User: What surface does this nanobody cover on its target, a FadR/GntR family transcriptional regulator from an unclassified Pantoea?

Target sequence: MAFREAIEPQAARLAALHATQAQRTELSLLFREMIAVCAASKFDLARWLEADSAFHRLIFHSTDNCFYIPFGNLLETIFKCFFTWPSSAQDIFLDEHRKIYEAIMIGDADAAHRASMNLMLNSTQPRL

Starting nanobody: EVQLVESGGGLVQAGGSLRLSCVASGITLEDSINAWYRQPPGNERDWVATIIGDRIGYADSVKGRFTVSRDNAKNTLYLQMNSLEPEDTATYYCWDDFNIIWGQGTLVTVSS

Folding the sequences together gives this model.
Amino acid sequence: MAFREAIEPQAARLAALHATQAQRTELSLLFREMIAVCAASKFDLARWLEADSAFHRLIFHSTDNCFYIPFGNLLETIFKCFFTWPSSAQDIFLDEHRKIYEAIMIGDADAAHRASMNLMLNSTQPRL
Amino acid sequence: EVQLVESGGGLVQAGGSLRLSCVASGITLEDSINAWYRQPPGNERDWVATIIGDRIGYADSVKGRFTVSRDNAKNTLYLQMNSLEPEDTATYYCWDDFNIIWGQGTLVTVSS
């Protein structure tokens, strides 16, 4: 059972409630970058990992909560150290990120929580 | 060329109603995520409402009083504002996510 399952869905919920206009705009730009990486004729894993890390970090920073902001920075570091190769699940990851993004954009805290939990649970992280 | 043109702002008494319009050109609103934001005098721009397809979300401060709708045939986003309060005084902005653009804003002033 990952520590992330306790923390990340709640961060998404809080972001849906508290994200500023600037943070919502930045989230939109990050999600557009994720789309662009997936649409490119050659998949660039490094660009994907950078966009994914920034997306999740921004969600923690958008909680307006001093407890969650440091965890966003910590989780990014842990992901870079222990992140597995995700190439077999990329379309599922994009769609699950889209659901989190859209829930935050419409301010639906319950949907944001569910979408983040689904990403965590449905993500089979193959180790390379 | 993508443009968002807002209209319908003005002065209204507390308890009154106002309907804002945002006409889009160069894009199809149905294919995008659209939102209303407002900037009260001297404050940051605050989220008001977002529409994605047939899903709509509202900020708690306006829920039950404001209604977002979209007329796809006219390519127009609307904000119906009822039971207006002096705290609703702000410049209201239309936003399109897909193109990352803002309208120029329309001023709403609610007098007591």

Reply: It covers a mostly helical patch. Numbering each chain sequentially, the target offers Q21, R24, S28, L29 and R32 on one side, and Y101, E102, M105, I106 and loop residue G107 on the other. The nanobody's framework and CDR3 mainly meet the first group, its CDR2 the second. All structures and binding outcomes here are computed, not measured.

User: The binder's D54, in CDR2, has no stable target contact. What does D54E do?

Reply: Predicted binding is unchanged. E54 also stays clear of the target, although binder R55 now leans on target I106. The parent sequence stays as it is.

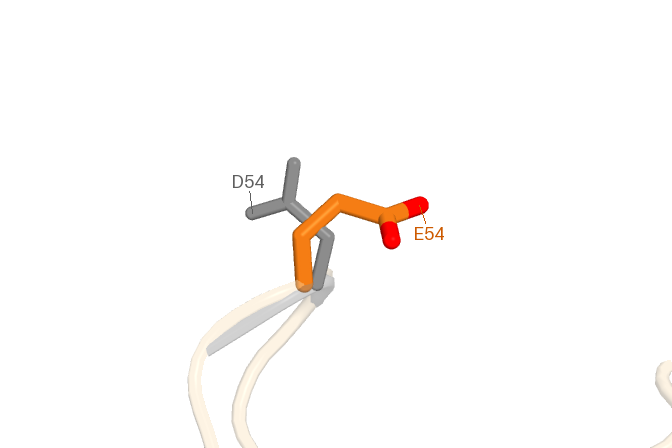
D54E has no target residue near enough to draw; close-ups show old side chains in gray, new ones in orange and target residues in blue. Throughout, dashed lines are the polar contacts of just the one model drawn; the discussion ignores those that don't recur across predictions.

User: In CDR3, F98 hydrogen-bonds through its backbone to target R32. How about F98E?

Reply: Predicted binding is improved, and F98E enters the parent sequence. E98 only grazes R32, while binder R55 gains contact with target I106. A negative charge near the arginine may help, though no salt bridge appears.

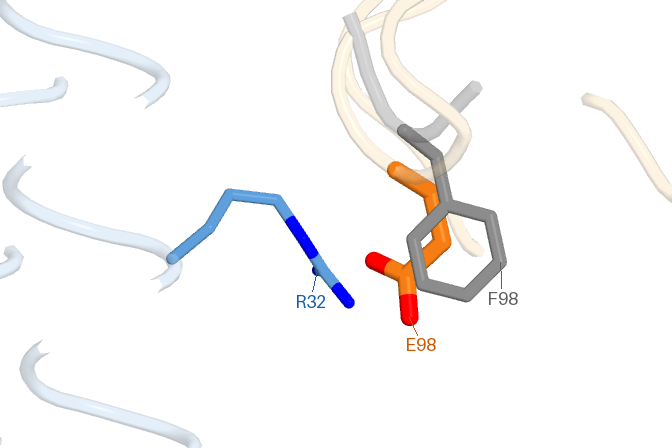
F98E beside target R32.

User: Binder I52 rests against target E102 and I106, R55 forms a salt bridge with E102 and touches I106, and D97 hydrogen-bonds to target S28 and Y101. What about I52L+R55A+D97N?

Reply: This mutant's predicted binding is greatly reduced, with no reliable placement on the target. It removes charges and reshapes a hydrophobic contact at once, so no single swap can be blamed.

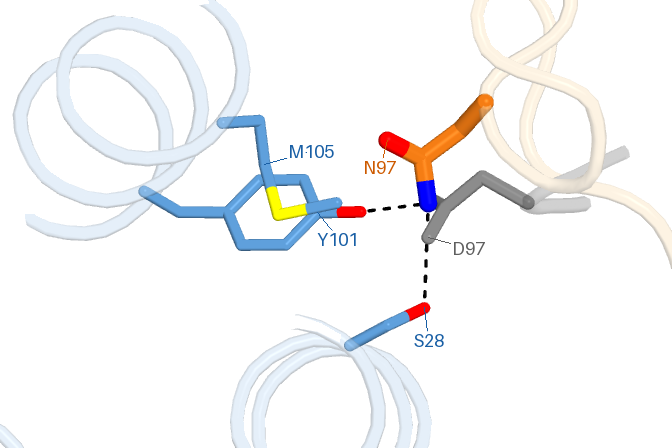
D97N with target S28, Y101 and M105.

User: And G53D, at a CDR2 glycine without a steady target contact?

Reply: It leaves predicted binding unchanged and is not kept. D53 makes no lasting contact either, which probably explains the tolerance.

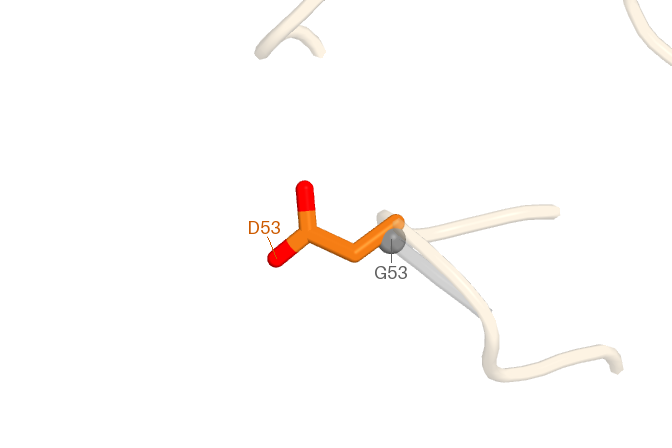
G53D, with no target residue close enough to show.

User: Take I52G+R55N+E98R. Binder I52 and R55 both engage target E102 and I106, while E98 skims target R32.

Reply: Predicted binding is sharply reduced. G52 loses its contacts, N55 retains only I106, and R98 lies against R32. Binder I33 and W95 gain contacts, while D97 and I100 lose some. The missing salt bridge, lost packing and adjacent positive charges could all contribute.

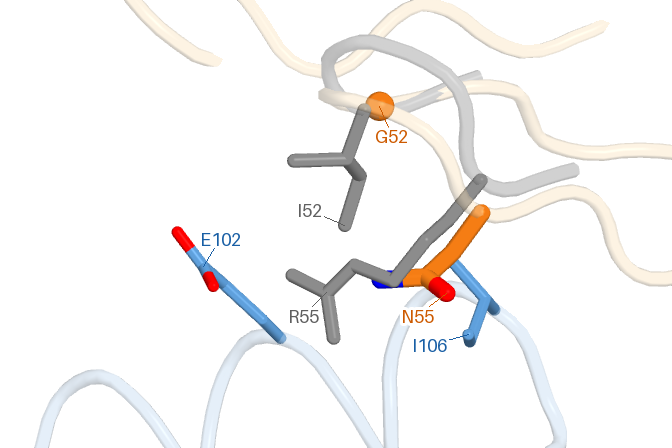
R55N and I52G near target E102 and I106.

User: T50 in CDR2 sits against target M105 and I106 and hydrogen-bonds to the M105 backbone. What happens with T50I?

Reply: The result is greatly reduced predicted binding. I50 still touches both residues but has no hydroxyl for the hydrogen bond. That polar link seems to matter more than added hydrophobic bulk.

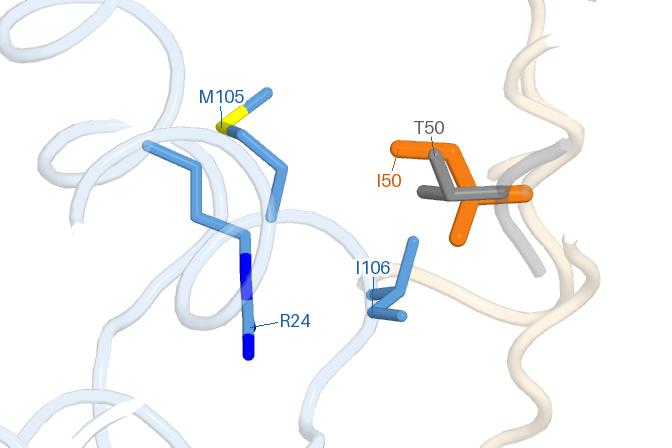
T50I with target R24, M105 and I106.

User: G57, also in CDR2, just brushes target I106. How does G57N fare?

Reply: Predicted binding is reduced by a wide margin, and the complex has no dependable pose. There may be no room for a side chain, or the binder may need glycine's backbone flexibility.

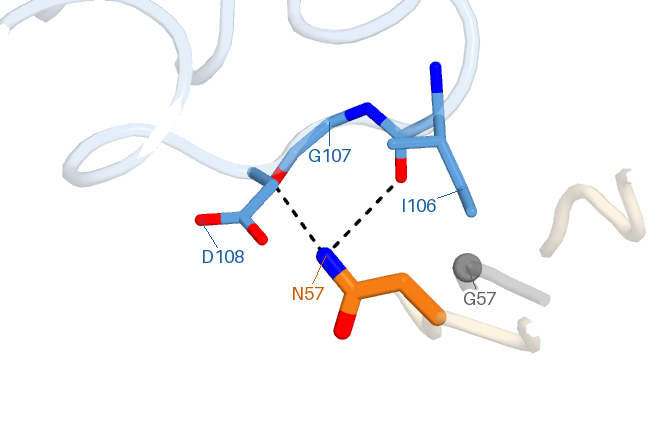
G57N near target I106, G107 and D108.

User: What about G57L, putting a hydrophobic residue at that light contact with I106?

Reply: Again predicted binding is greatly reduced, and the pose is uncertain. Polar and nonpolar replacements fare alike, which points to size or backbone shape.

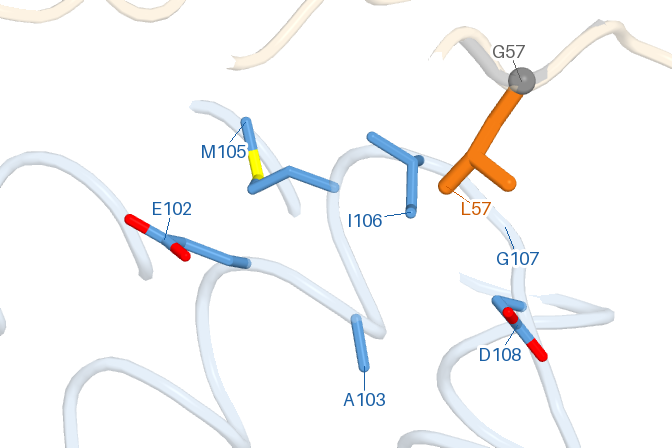
G57L laid onto the parent's pose, with target E102, A103, M105, I106, G107 and D108.

User: Binder I52 lies against target E102 and I106. What does I52Y do on its own?

Reply: Predicted binding is reduced. Y52 touches and hydrogen-bonds to E102 but leaves I106. Binder T50 also loses its packing against target M105, though I33 and D97 gain contacts. The new bond apparently cannot replace isoleucine's hydrophobic fit.

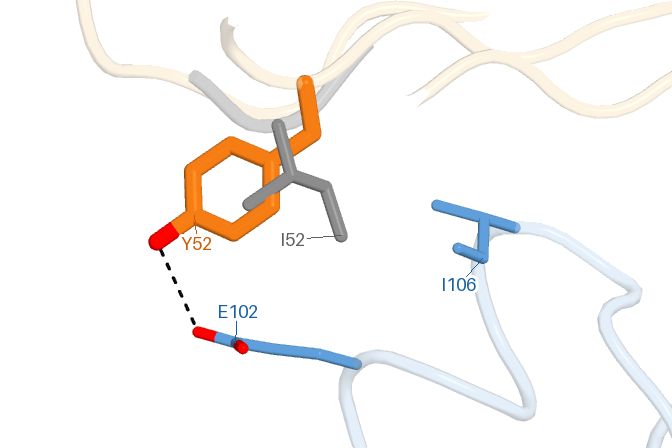
I52Y with target E102 and I106.

User: D97 in CDR3 hydrogen-bonds to target S28 and Y101 and nestles against the latter. And D97P?

Reply: With proline, predicted binding is reduced. P97 meets target M105 instead, and binder R45, W47 and I100 lose contacts while W95 gains target T25. Proline cannot supply aspartate's hydrogen bonds and may also bend the loop.

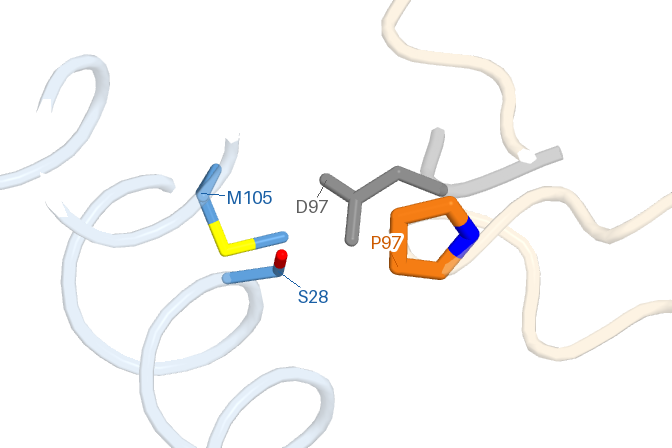
D97P with target S28 and M105, the parent laid onto the mutant's pose.

User: Consider I52A+G57P+I100F. Binder I52 contacts target E102 and I106, G57 grazes I106, and I100 lies along target S28, L29 and R32.

Reply: Predicted binding is heavily reduced, with no trustworthy pose. Losing G57 could be enough, judging by the earlier swaps there, but this mutant cannot separate the effects.

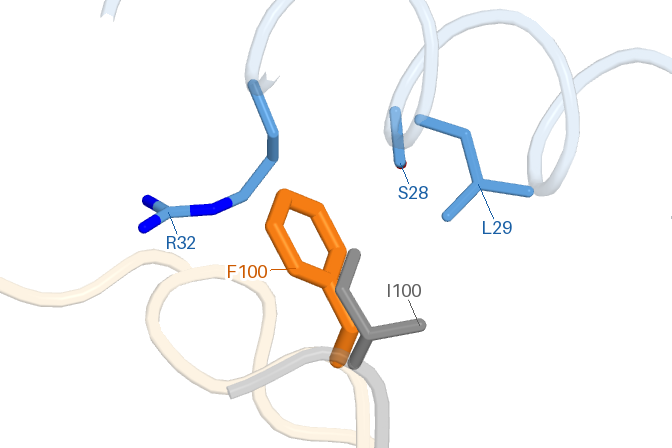
I100F laid onto the parent's pose, beside target S28, L29 and R32.

User: Binder R55 pairs with target E102 and leans on I106. What about R55H?

Reply: This swap leaves predicted binding reduced. H55 has only a faint contact with I106, and binder I100 loses target R32. Shorter and mostly uncharged, histidine makes no salt bridge, the likely cost.

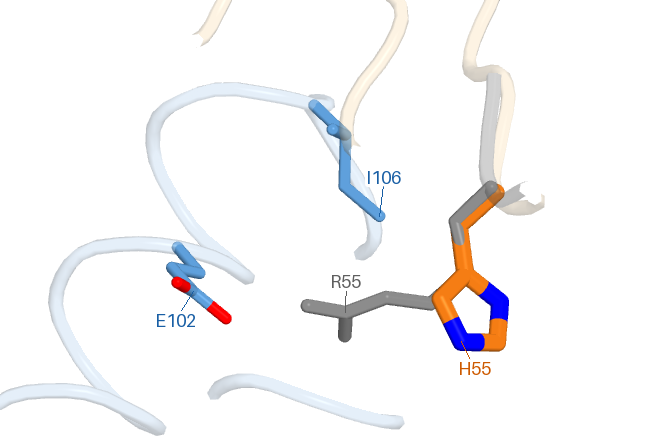
R55H near target E102 and I106.

User: Binder D54 and I56 in CDR2 and N99 in CDR3 all lack steady target contacts. How does D54E+I56T+N99E do?

Reply: Predicted binding is improved, making this mutant the parent sequence. T56 brushes target I106, while E54 and E99 make no stable contact. Binder W95 gains target S28 and M105, and D97 trades its S28 hydrogen bond for a backbone bond with target R32. Binder R55 lets go of I106, and I100 of R32. The benefit may be indirect. D54E alone was neutral, but no swap can be singled out.

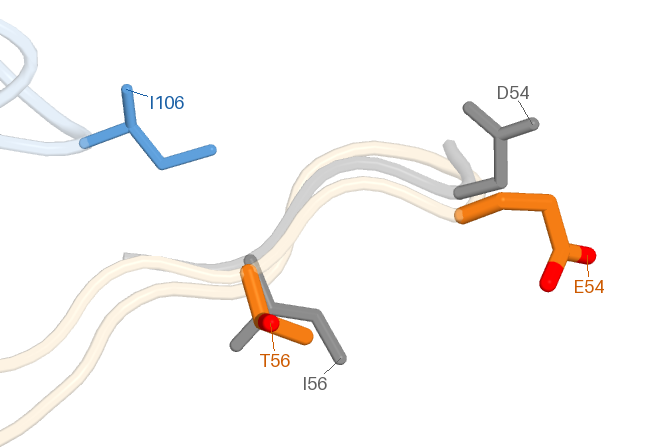
I56T and D54E, with target I106.

User: In this parent sequence, what does I52W do to the isoleucine's contact with target E102 and I106?

Reply: Predicted binding is greatly reduced. Like tyrosine, W52 touches and hydrogen-bonds to E102 while losing I106. Large aromatic rings seem a poor fit here.

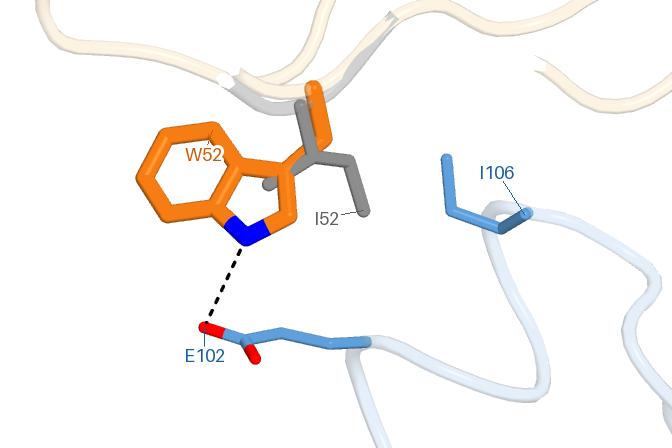
I52W beside target E102 and I106.

User: I33 in CDR1 currently touches target Y101 and M105. How about I33V?

Reply: Predicted binding is essentially unchanged, so I33 stays. V33 keeps Y101 but not M105, and binder D97 loses its salt bridge and backbone bond with target R32. Those contacts may be dispensable, or offset in ways the contacts don't show.

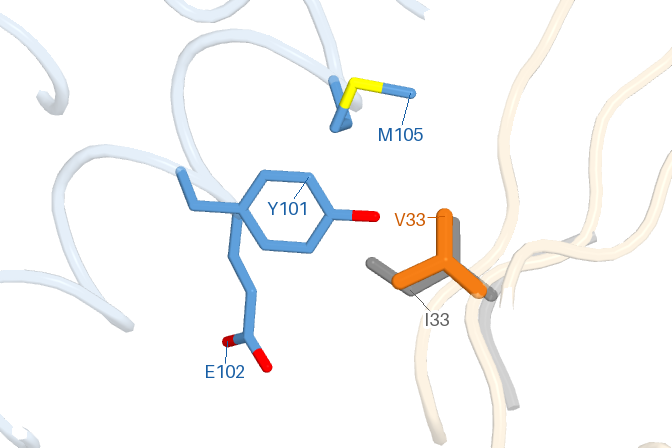
I33V with target Y101, E102 and M105.

User: Binder I100 now rests on target S28 and L29. What comes of I100E?

Reply: It gives improved predicted binding and joins the parent sequence. E100 keeps both contacts and adds a hydrogen bond to S28, while binder W95 and W102 reach target T25. Glutamate's carbon stem probably preserves the packing while its tip satisfies the serine.

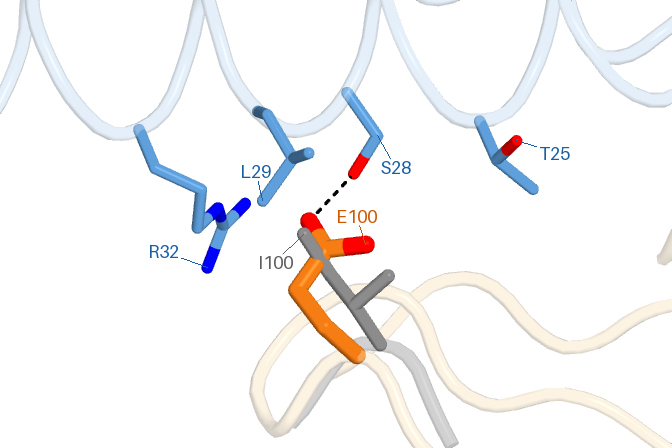
I100E among target T25, S28, L29 and R32.

User: Binder D97 now has a salt bridge to target R32 and a hydrogen bond to Y101. What about D97S?

Reply: Here predicted binding is reduced. S97 only skims target S28, R32 and Y101. Binder I33, R55 and E100 gain contacts, and Y37 loses target R24. Serine is probably too short to hold Y101 and lacks the charge to pair with R32.

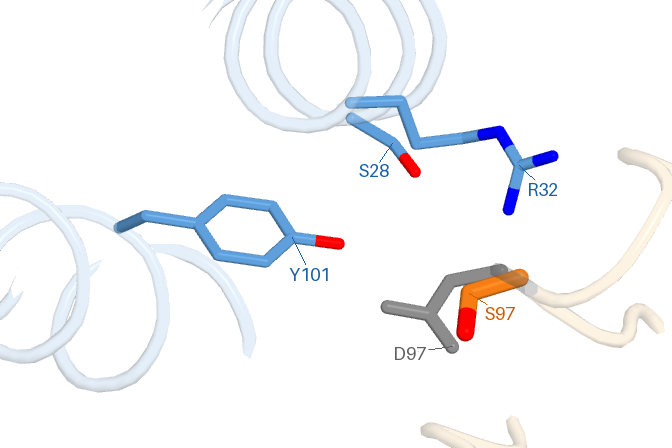
D97S with target S28, R32 and Y101.

User: And G57F, where the binder's glycine lightly meets target I106?

Reply: Predicted binding is drastically reduced, and no convincing pose emerges. An aromatic ring seems to run into the same limit of space or backbone shape as the other replacements.

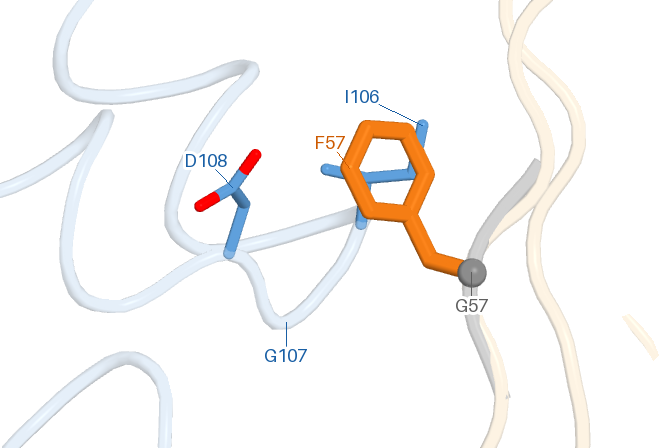
G57F laid onto the parent's pose, near target I106, G107 and D108.

User: Which design is best overall?

Reply: The one carrying D54E+I56T+F98E+N99E+I100E. Its predicted binding is greatly improved over the start, and its modelled interface is confident.

Final nanobody: EVQLVESGGGLVQAGGSLRLSCVASGITLEDSINAWYRQPPGNERDWVATIIGERTGYADSVKGRFTVSRDNAKNTLYLQMNSLEPEDTATYYCWDDEEEIWGQGTLVTVSS

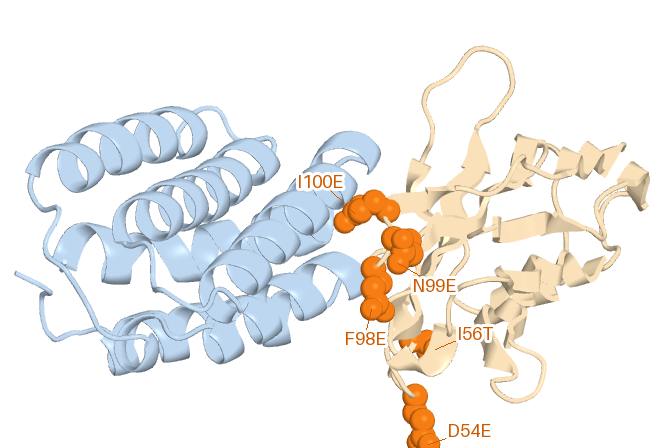
The whole final complex, with the target pale blue, the binder pale orange and side chains that differ from the start as orange spheres.

User: So what does this target want from a binder?

Reply: Around target E102, M105 and I106, the predictions favor the original CDR2 contacts: a hydroxyl at binder position 50 for the M105 backbone, a compact hydrophobic isoleucine at 52, a long positive arginine at 55, and glycine at 57.

Near target S28, L29 and R32, they favor an acidic CDR3, with D97 linking R32 and Y101, glutamate at 98, and E100 bonding to S28. Binder Y37, R45, W47, W95 and W102 cover much of the remaining surface, though no swap tests them. Positions 33, 53 and 54 tolerate the modest changes tried.

The predictions argue against replacing G57, putting aromatic bulk at 52, or giving up the hydroxyl of T50 or the charged side chains of R55 and D97.